# Designing a minibinder against a DUF1579 protein

The target is a DUF1579 domain-containing protein from Planctomycetota.

Target sequence: MPPQFYRFIGGHETMTRKRMAALLLWVVAMAPLTGCMPKMTIEDLKAMKPQRPAELDRLDAFVGTWESTGECTMAGLDETVKARMTETYRWDGDGWYLVSSGMFSMDEMGDMKGTGVWMYDSKAKKYRMSWVDSMGGMAVGESRYDEKKDTWTMKGSGYGPMGKTTSKAWFKFVDPDTMEWEWSEYGMGGLMKIMSMKGTSRRK

Starting binder, 75 residues: SKREKVERFFRKVKKALGLDPDYSMNELMILYILVSASDDELRKWLREMLEDNKDNPGIRKLIRELMKELFGEEA

Co-folded model of the target and the binder:
């Protein structure tokens, strides 16, 4: 009875301990079934391997190298700031997740680098992503694709020197090689927008 | 004073959202922006906050209370 037997997947243990606990619970969950059953085979184990969800195919739209320009508005600053970005998306993990890497610059404030990972959470029916950057930040988020509006929406949480923030975004392909988007970041538990950026990305 | 009303609002919002009583850097930045804003700027920020918090009636109530205290507005 694996689902009702244990909630260890949602526990606060380390990832290594979670991996070990998962293997042990898998064996323990099978124990009641093997009380009167034949010994498990290697073929039984192979049959338990998860199948790649078809929803990952939608991420193909992002594959490639993109050059982007954006206009950034920051709370407390009257001027907008121009931003430029170059990002490359590629499949990894035998097509199970998308990896991004990029460079982001705003005027004379220097370059920031970042790396992201996108996957599809079949149980929750959501895309999930995370990234880290060269300014000490990280973020985790989730996204949905709305087929009727041909629009992706995203929300997430960020962690770094500014403390915890939250974010919302949308992005839309106006054609296969052009994407329009907007990103908003919020402080104080979502009370106030502290930064927003809108822009356009073009596939090289 | 305007500053005292903004600071009280800030504390009420932190409590309503269950945020850490210690101020993070983004919270200090927001507090500074709000207490140093002109009346027109503060009114603009509060209206934007209402738009950004449509799904949180408790927070919207606090924002409206501050607008009434500062400007007499019934938003």
């Amino acid at each position: 009875m694996p689902p009702q037997f244990y909630r260890f997947i949602g526990g606060h243990e380390t990832m290594t301990r979670k991996r070990m606990a998962a293997l042990l619970l898998w064996v323990v969950a099978m124990a009641p079934l093997t009380g009167c059953m034949p010994k498990m085979t290697i073929e039984d184990l192979k049959a338990m391997k998860p199948q790649r969800p078809a929803e990952l195919d939608r991420l193909d739209a992002f594959v490639g190298t993109w050059e982007s320009t954006g206009e950034c508005t920051m709370a407390g600053l009257d001027e907008t700031v121009k931003a430029r970005m170059t990002e490359t998306y590629r499949w990894d993990g035998d097509g199970w997740y998308l990896v991004s890497s990029g460079m982001f610059s705003m005027d004379e404030m220097g370059d920031m680098k970042g790396t992201g990972v996108w996957m599809y959470d079949s149980k929750a029916k959501k895309y999930r992503m995370s990234w880290v950057d060269s300014m000490g930040g990280m973020a985790v988020g989730e996204s949905r694709y709305d087929e009727k509006k041909d629009t992706w929406t995203m929300k997430g949480s960020g962690y770094g020197p500014m403390g915890k923030t939250t974010s919302k975004a949308w992005f839309k392909f106006v054609d296969p090689d052009t994407m329009e988007w907007e990103w908003s970041e919020y402080g104080m538990g979502g009370l106030m927008k502290i930064m927003s950026m809108k822009g356009t990305s073009r596939r090289k | 004073s305007k500053r005292e009303k903004v600071e009280r609002f800030f504390r009420k919002v932190k409590k309503a959202l269950g945020l850490d009583p210690d101020y993070s850097m983004n919270e200090l930045m927001i507090l500074y922006i709000l207490v140093s804003a002109s009346d027109d700027e503060l009114r603009k920020w509060l209206r934007e906050m209402l738009e950004d918090n449509k799904d949180n009636p408790g927070i919207r109530k606090l924002i409206r209370e501050l607008m009434k205290e500062l400007f007499g507005e019934e938003a």

Nothing here is measured: every structure and every effect on binding is a computed prediction.

## The target's stretch from Tyr186 to Met192

Round 1. With Asp52Ile, is the binder's predicted hold on the target tightened or loosened?

Result: Loosened, by the look of it, and by a lot. Asp52, in the binder's third helix, lies against the target's Tyr186 and hydrogen bonds to it. Isoleucine still meets Tyr186 and also reaches the target's Met192, but its hydrocarbon side chain cannot form that bond. The site may suit a small, charged group better than extra greasy surface. The starting binder remains the best design so far.

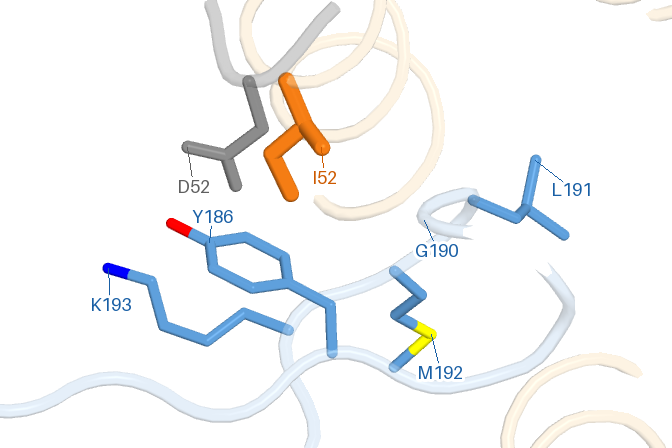
Asp52Ile near the target's Tyr186, Met192 and Lys193, with the old side chain gray, the new one orange and target residues blue. Each close-up shows one of several predicted models, with close polar atoms joined by dashes; the description keeps to bonds found in a majority of the models.

Round 2. Does Leu19Val make the binder less effective at binding in the model?

Result: Yes, far less effective. From the loop after the binder's first helix, Leu19 rests on the target's Met188 and Gly189. Valine, a carbon shorter, keeps no lasting contact with the target. Both side chains are nonpolar, so the likely problem is reach. Leu19 stays.

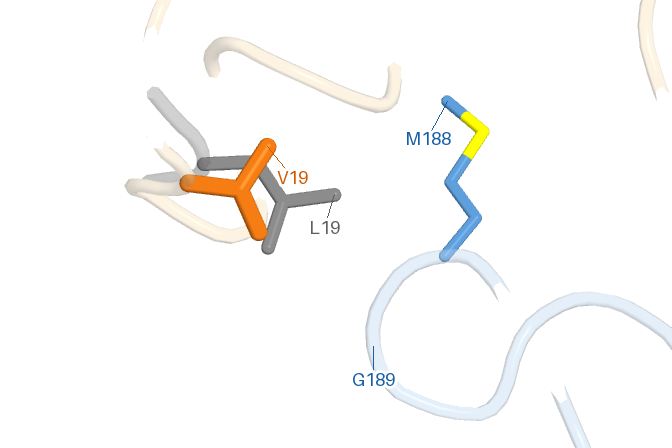
Leu19Val beside the target's Met188 and Gly189.

Round 3. Can you say whether, after Ile63Val, the binder is expected to attach better than before?

Result: No, it is expected to attach much less well. Ile63, in the fourth helix, only grazes the target's Leu191, yet with valine there the model cannot place the binder reliably. So faint a contact hardly explains the loss. Isoleucine may help support the binder's own fold, and it is retained.

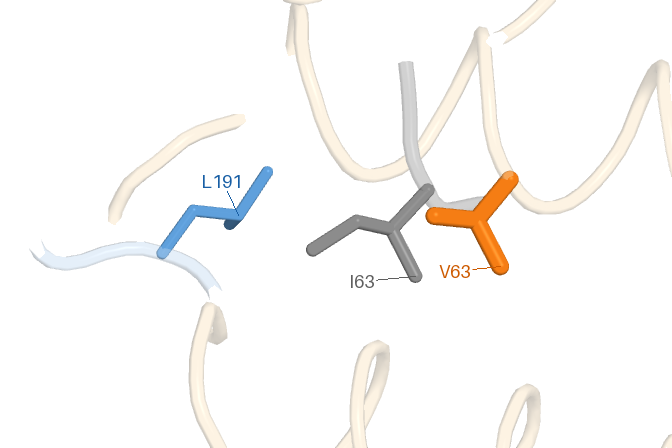
Ile63Val and the target's Leu191.

Round 4. Would you expect Met49Glu to loosen the binder's modelled hold?

Result: Yes, the predicted hold loosens sharply. Met49, in the third helix, nestles against the target's Leu191 and Met192, while the glutamate variant finds no convincing way to dock. A carboxylate between these oily side chains would give up water without gaining a polar partner, which probably accounts for the drop. The swap is discarded.

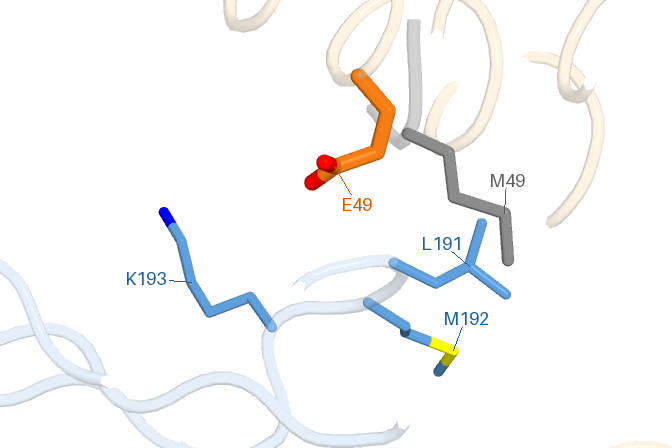
Met49Glu, overlaid on the earlier design's pose, with the target's Leu191, Met192 and Lys193.

## The binder's second helix and the target's methionines

Round 5. Does Leu34Trp tighten or loosen predicted binding?

Result: It appears to loosen it considerably. Leu34, in the second helix, touches the target's Met192, and so does tryptophan, but contacts shift elsewhere. The binder's Phe10 picks up Met192, and its Asn26 picks up the target's Ile194. Meanwhile, Phe9, Val13 and Leu17 in the first helix lose the target's Leu191, Met188 and Gly189, respectively. The bulky ring seems to disturb how that helix sits, so leucine is kept.

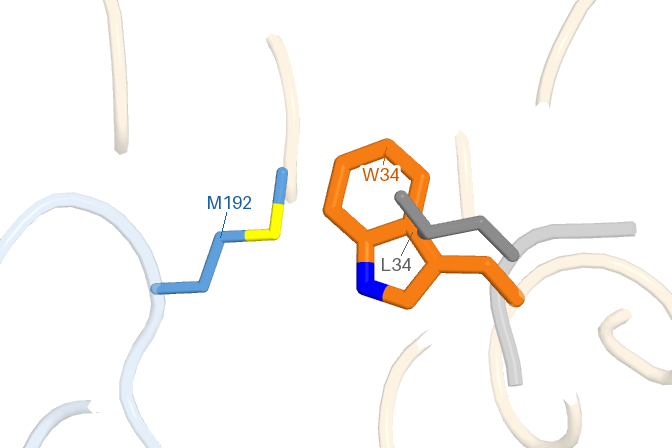
Leu34Trp next to the target's Met192.

Round 6. Is the binder predicted to be less effective with Asn26Lys?

Result: Yes, much less effective. Asn26, early in the second helix, hydrogen bonds to the backbone of the target's Met162, Lys164 and Met188. Its own backbone also bonds to that of Met162, a residue it leans against. With lysine, no trustworthy binding arrangement emerges. Asparagine's compact amide can both donate and accept hydrogen bonds, and a long side chain that only donates is unlikely to reproduce this network. Asn26 stays.

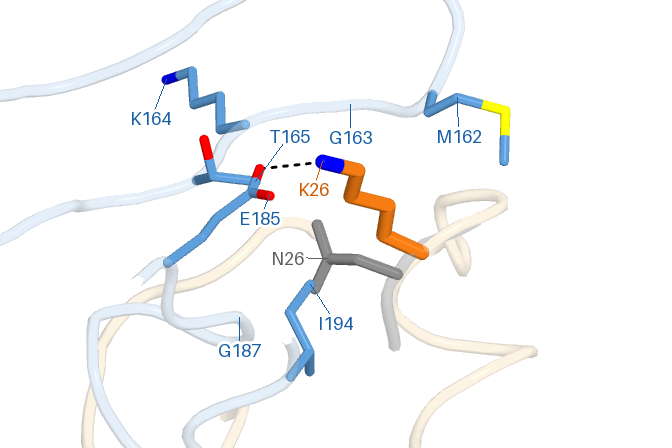
Asn26Lys among the target's Met162, Gly163, Lys164 and Thr165.

Round 7. After Lys14Thr and Met25Ser together, does the modelled binder attach any better?

Result: No, it is predicted to attach about as before. In the first helix, Lys14 lies along the target's Met188, which threonine merely brushes. In the second, serine keeps the contact that Met25 makes with the target's Met162, and the binder's Asn26 gains one with the target's Thr165. Neither long side chain looks essential, although opposing effects could cancel. Neither swap is carried forward.

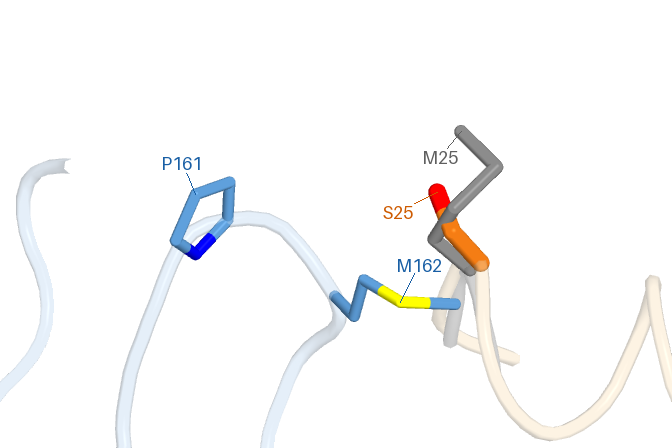
Met25Ser beside the target's Pro161 and Met162.

Round 8. Would you expect Leu34Lys with Asp52Thr to weaken the computed hold?

Result: Yes, the computed hold weakens greatly. The binder's Leu34 normally meets the target's Met192, and its Asp52 bonds to the target's Tyr186, but this variant has no dependable position on the target. Lysine brings a charge to a nonpolar contact, while threonine removes a charge and branches close to the backbone, as isoleucine does in round 1. Either swap could be responsible, and both are dropped.

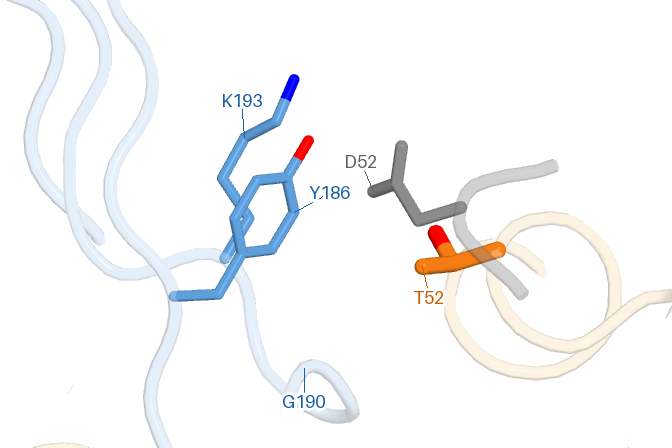
Asp52Thr near the target's Tyr186, Gly190 and Lys193.

## Around the target's Leu191 and Met162

Round 9. With Ile59Leu, is modelled binding tighter or looser?

Result: Much looser, it seems. Ile59, in the fourth helix, skims the target's Leu191. Leucine makes no steady contact with the target, though the binder's Ile63 now settles against Leu191. These small changes do not explain so large a loss. Because the two side chains differ in branching rather than size, the fit inside the binder may be what matters. Ile59 is retained.

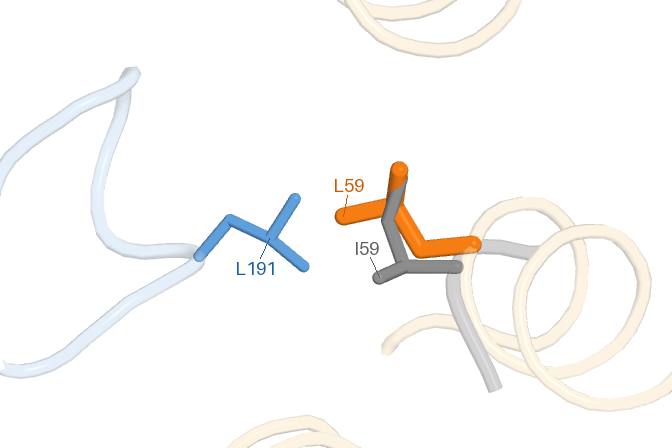
Ile59Leu and the target's Leu191.

Round 10. Do Phe10Tyr and Asn26Thr leave the binder less effective in the prediction?

Result: Yes, far less effective in the model. The binder's Phe10 presses on the target's Met188 and its Asn26 bonds to the target's backbone, whereas the variant cannot be docked with confidence. Tyrosine adds a hydroxyl at a greasy contact, and threonine lacks asparagine's amide. Round 6 makes the loss of that amide a plausible cause, but the two swaps cannot be separated here. Neither is kept.

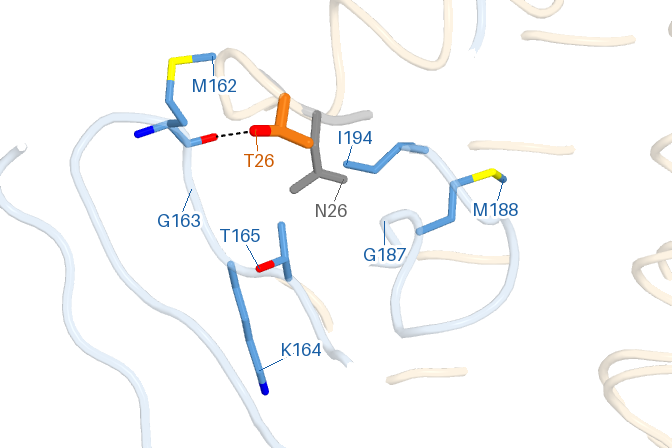
Asn26Thr with the target's Met162, Lys164, Thr165 and Met188.

Round 11. Can you tell whether Met25Gly lets the binder attach better in the model?

Result: No, predicted attachment is about the same. The binder's Met25 rests its side chain on the target's Met162. Glycine gives that up but forms a backbone-to-backbone hydrogen bond with the same residue, and the binder's Ile63 closes in on the target's Leu191. Together with the serine in round 7, this suggests that the side chain at position 25 contributes little. The starting binder is still the best design so far.

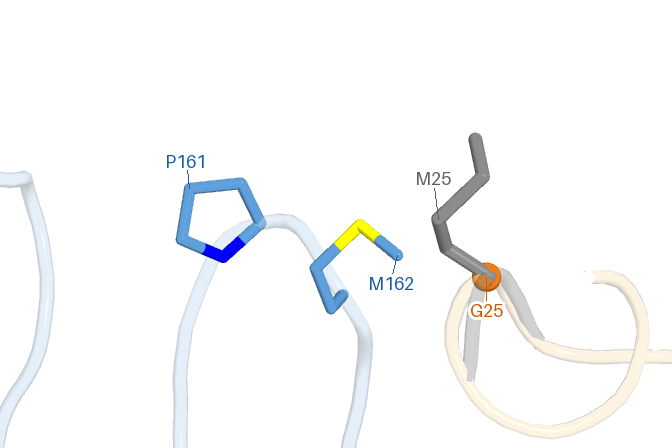
Met25Gly beside the target's Pro161 and Met162.

Round 12. Would you expect Lys5Ile to loosen the predicted hold?

Result: No, it is predicted to tighten it. Position 5 lies in the first helix, and neither lysine nor isoleucine there keeps contact with the target. Elsewhere, the binder's Ile63 now sits against the target's Leu191, but that also happens in rounds 9 and 11 without any benefit. The contacts therefore leave the gain unexplained, though a nonpolar side chain might steady the binder's helices. The Lys5Ile variant becomes the best design so far.

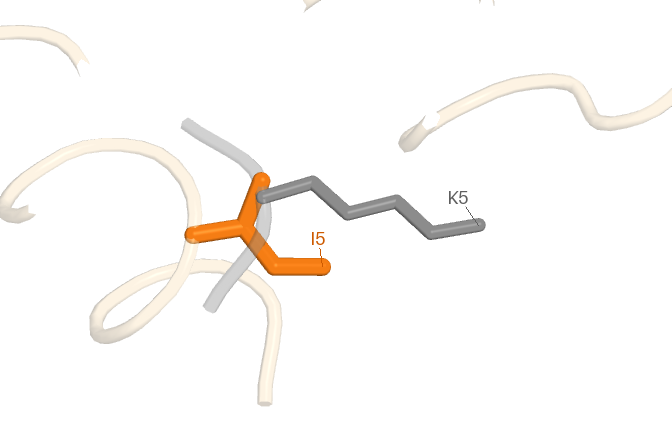
Lys5Ile, with no target residue close enough to be drawn.

## The target's backbone at Leu191, Gly189 and Gly76

Round 13. With Asp52Trp and Asn53Tyr added, is predicted binding tightened or loosened?

Result: Greatly loosened, by the look of it. In the best design so far, Asp52 touches the target's Tyr186 without the earlier hydrogen bond, so that bond is evidently not essential. Next to it, the binder's Asn53 bonds to the backbone of the target's Leu191. With aromatic rings at both positions, the model finds no reliable complex. Crowding or the loss of Asn53's amide could be the cause, and both swaps are set aside.

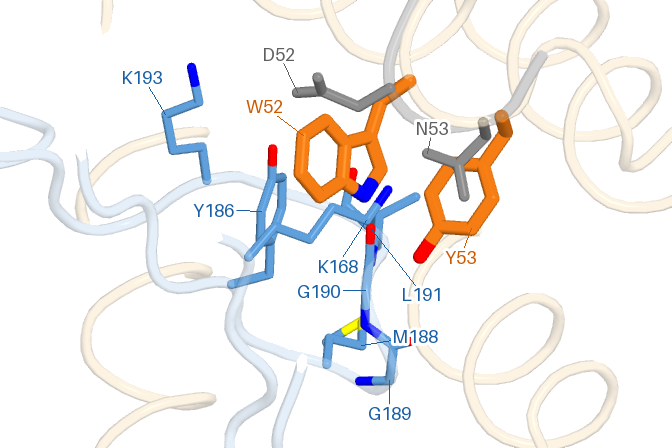
Asp52Trp and Asn53Tyr, overlaid on the earlier design's pose, near the target's Tyr186, Leu191 and Lys193.

Round 14. Do Leu17Ser and Ile63Trp make the binder less effective, as modelled?

Result: Yes, the modelled binder is much less effective. Leu17, in the first helix, covers the target's Gly189, which the short serine scarcely reaches. Tryptophan keeps Ile63's contact with the target's Leu191 and adds a hydrogen bond to its backbone, while the binder's Asp52 gains a salt bridge with the target's Lys193. However, the binder's Val13 and Met49 lose Leu191, and its Leu19 loses Gly189. The new polar contacts apparently fail to make up for the lost packing, though neither swap can be blamed alone. Both are dropped.

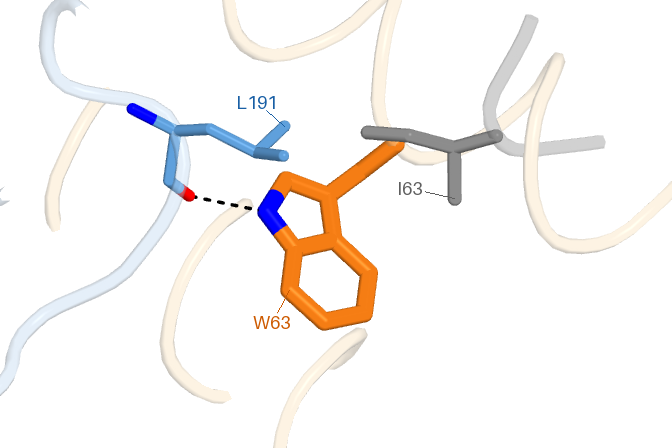
Ile63Trp against the target's Leu191.

Round 15. After Phe10Leu and Leu17Lys, is the binder expected to attach better than before?

Result: Yes, it is expected to attach better. Leucine preserves Phe10's nonpolar contact with the target's Met188. Lysine lies against the target's Gly189, as Leu17 does, and also hydrogen bonds to its backbone. Glycine leaves the backbone exposed, which may suit a long side chain with a polar tip. The binder's Asn26 gains the target's Thr165, while its Leu19 and Met29 lose the target's Gly189 and Met162, respectively. The credit belongs to the pair, and both swaps join Lys5Ile in the best design so far.

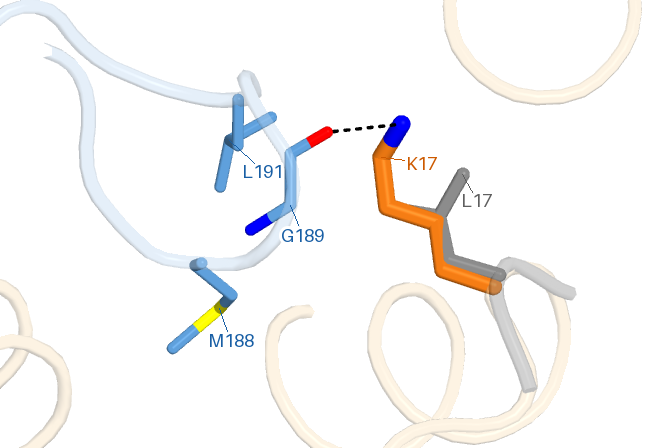
Leu17Lys with the target's Met188, Gly189 and Leu191.

Round 16. Would you expect Met25Gly with Trp45Tyr to loosen the modelled hold?

Result: No, the predicted hold is essentially unchanged. Glycine keeps only a trace of Met25's contact with the target's Met162. In the third helix, Trp45 rests on the target's Ala75 and Met192. Tyrosine keeps Met192 and trades Ala75 for a hydrogen bond to the backbone of the target's Gly76, while the binder's Met29 gains the target's Ile194. Either ring seems acceptable here, but neither swap is carried forward.

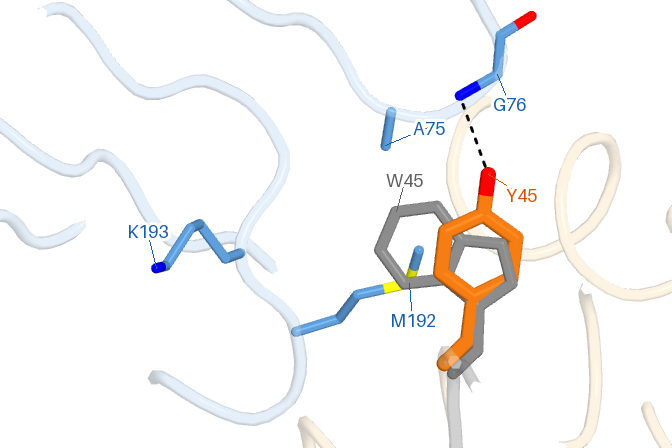
Trp45Tyr near the target's Ala75, Gly76 and Met192.

## What this target asks of a binder

The best design overall comes from round 15 and carries Lys5Ile, Phe10Leu and Leu17Lys. It is predicted to bind better than the starting binder, and its interface is modelled with confidence.

Final sequence: SKREIVERFLRKVKKAKGLDPDYSMNELMILYILVSASDDELRKWLREMLEDNKDNPGIRKLIRELMKELFGEEA

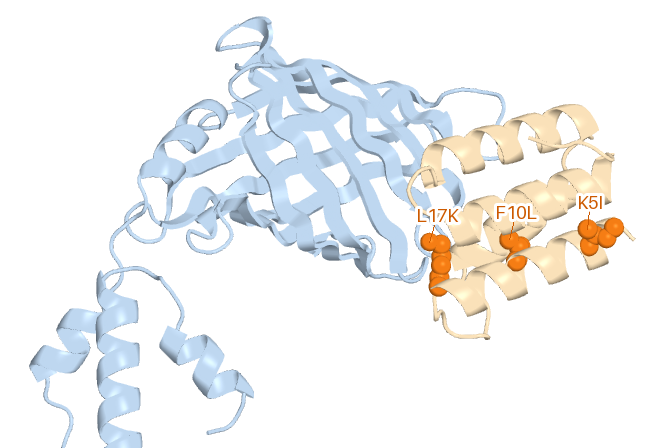
The whole final complex, with the target pale blue, the binder pale orange and the side chains that differ from the start as orange spheres.

The predictions favor close nonpolar packing around the target's Met188, Leu191 and Met192. On the binder, Leu10, Val13 and Leu19 cover Met188; Phe9, Val13, Met49 and Ile63 meet Leu191; and Ile30, Ile33, Leu34, Trp45 and Met49 gather around Met192. Shape appears to count as much as greasiness, favoring leucine at 19 and 34 and isoleucine at 59 and 63.

They also favor polar groups that reach the target's backbone: the binder's Asn26 at Met162, Lys164 and Met188, its Asn53 at Leu191, and its Lys17, tested alongside Leu10, at Gly189. Aspartate remains the preferred residue at binder position 52, beside the target's Tyr186. Isoleucine at 5 helps without touching the target, while position 25 tolerates small residues and 45 accepts tyrosine as well as tryptophan.

The changes to avoid, as modelled, are replacing Asn26, putting a charge into the packing around Leu191 and Met192, shortening Leu19 or Ile63, and forcing in large rings that unseat neighboring contacts.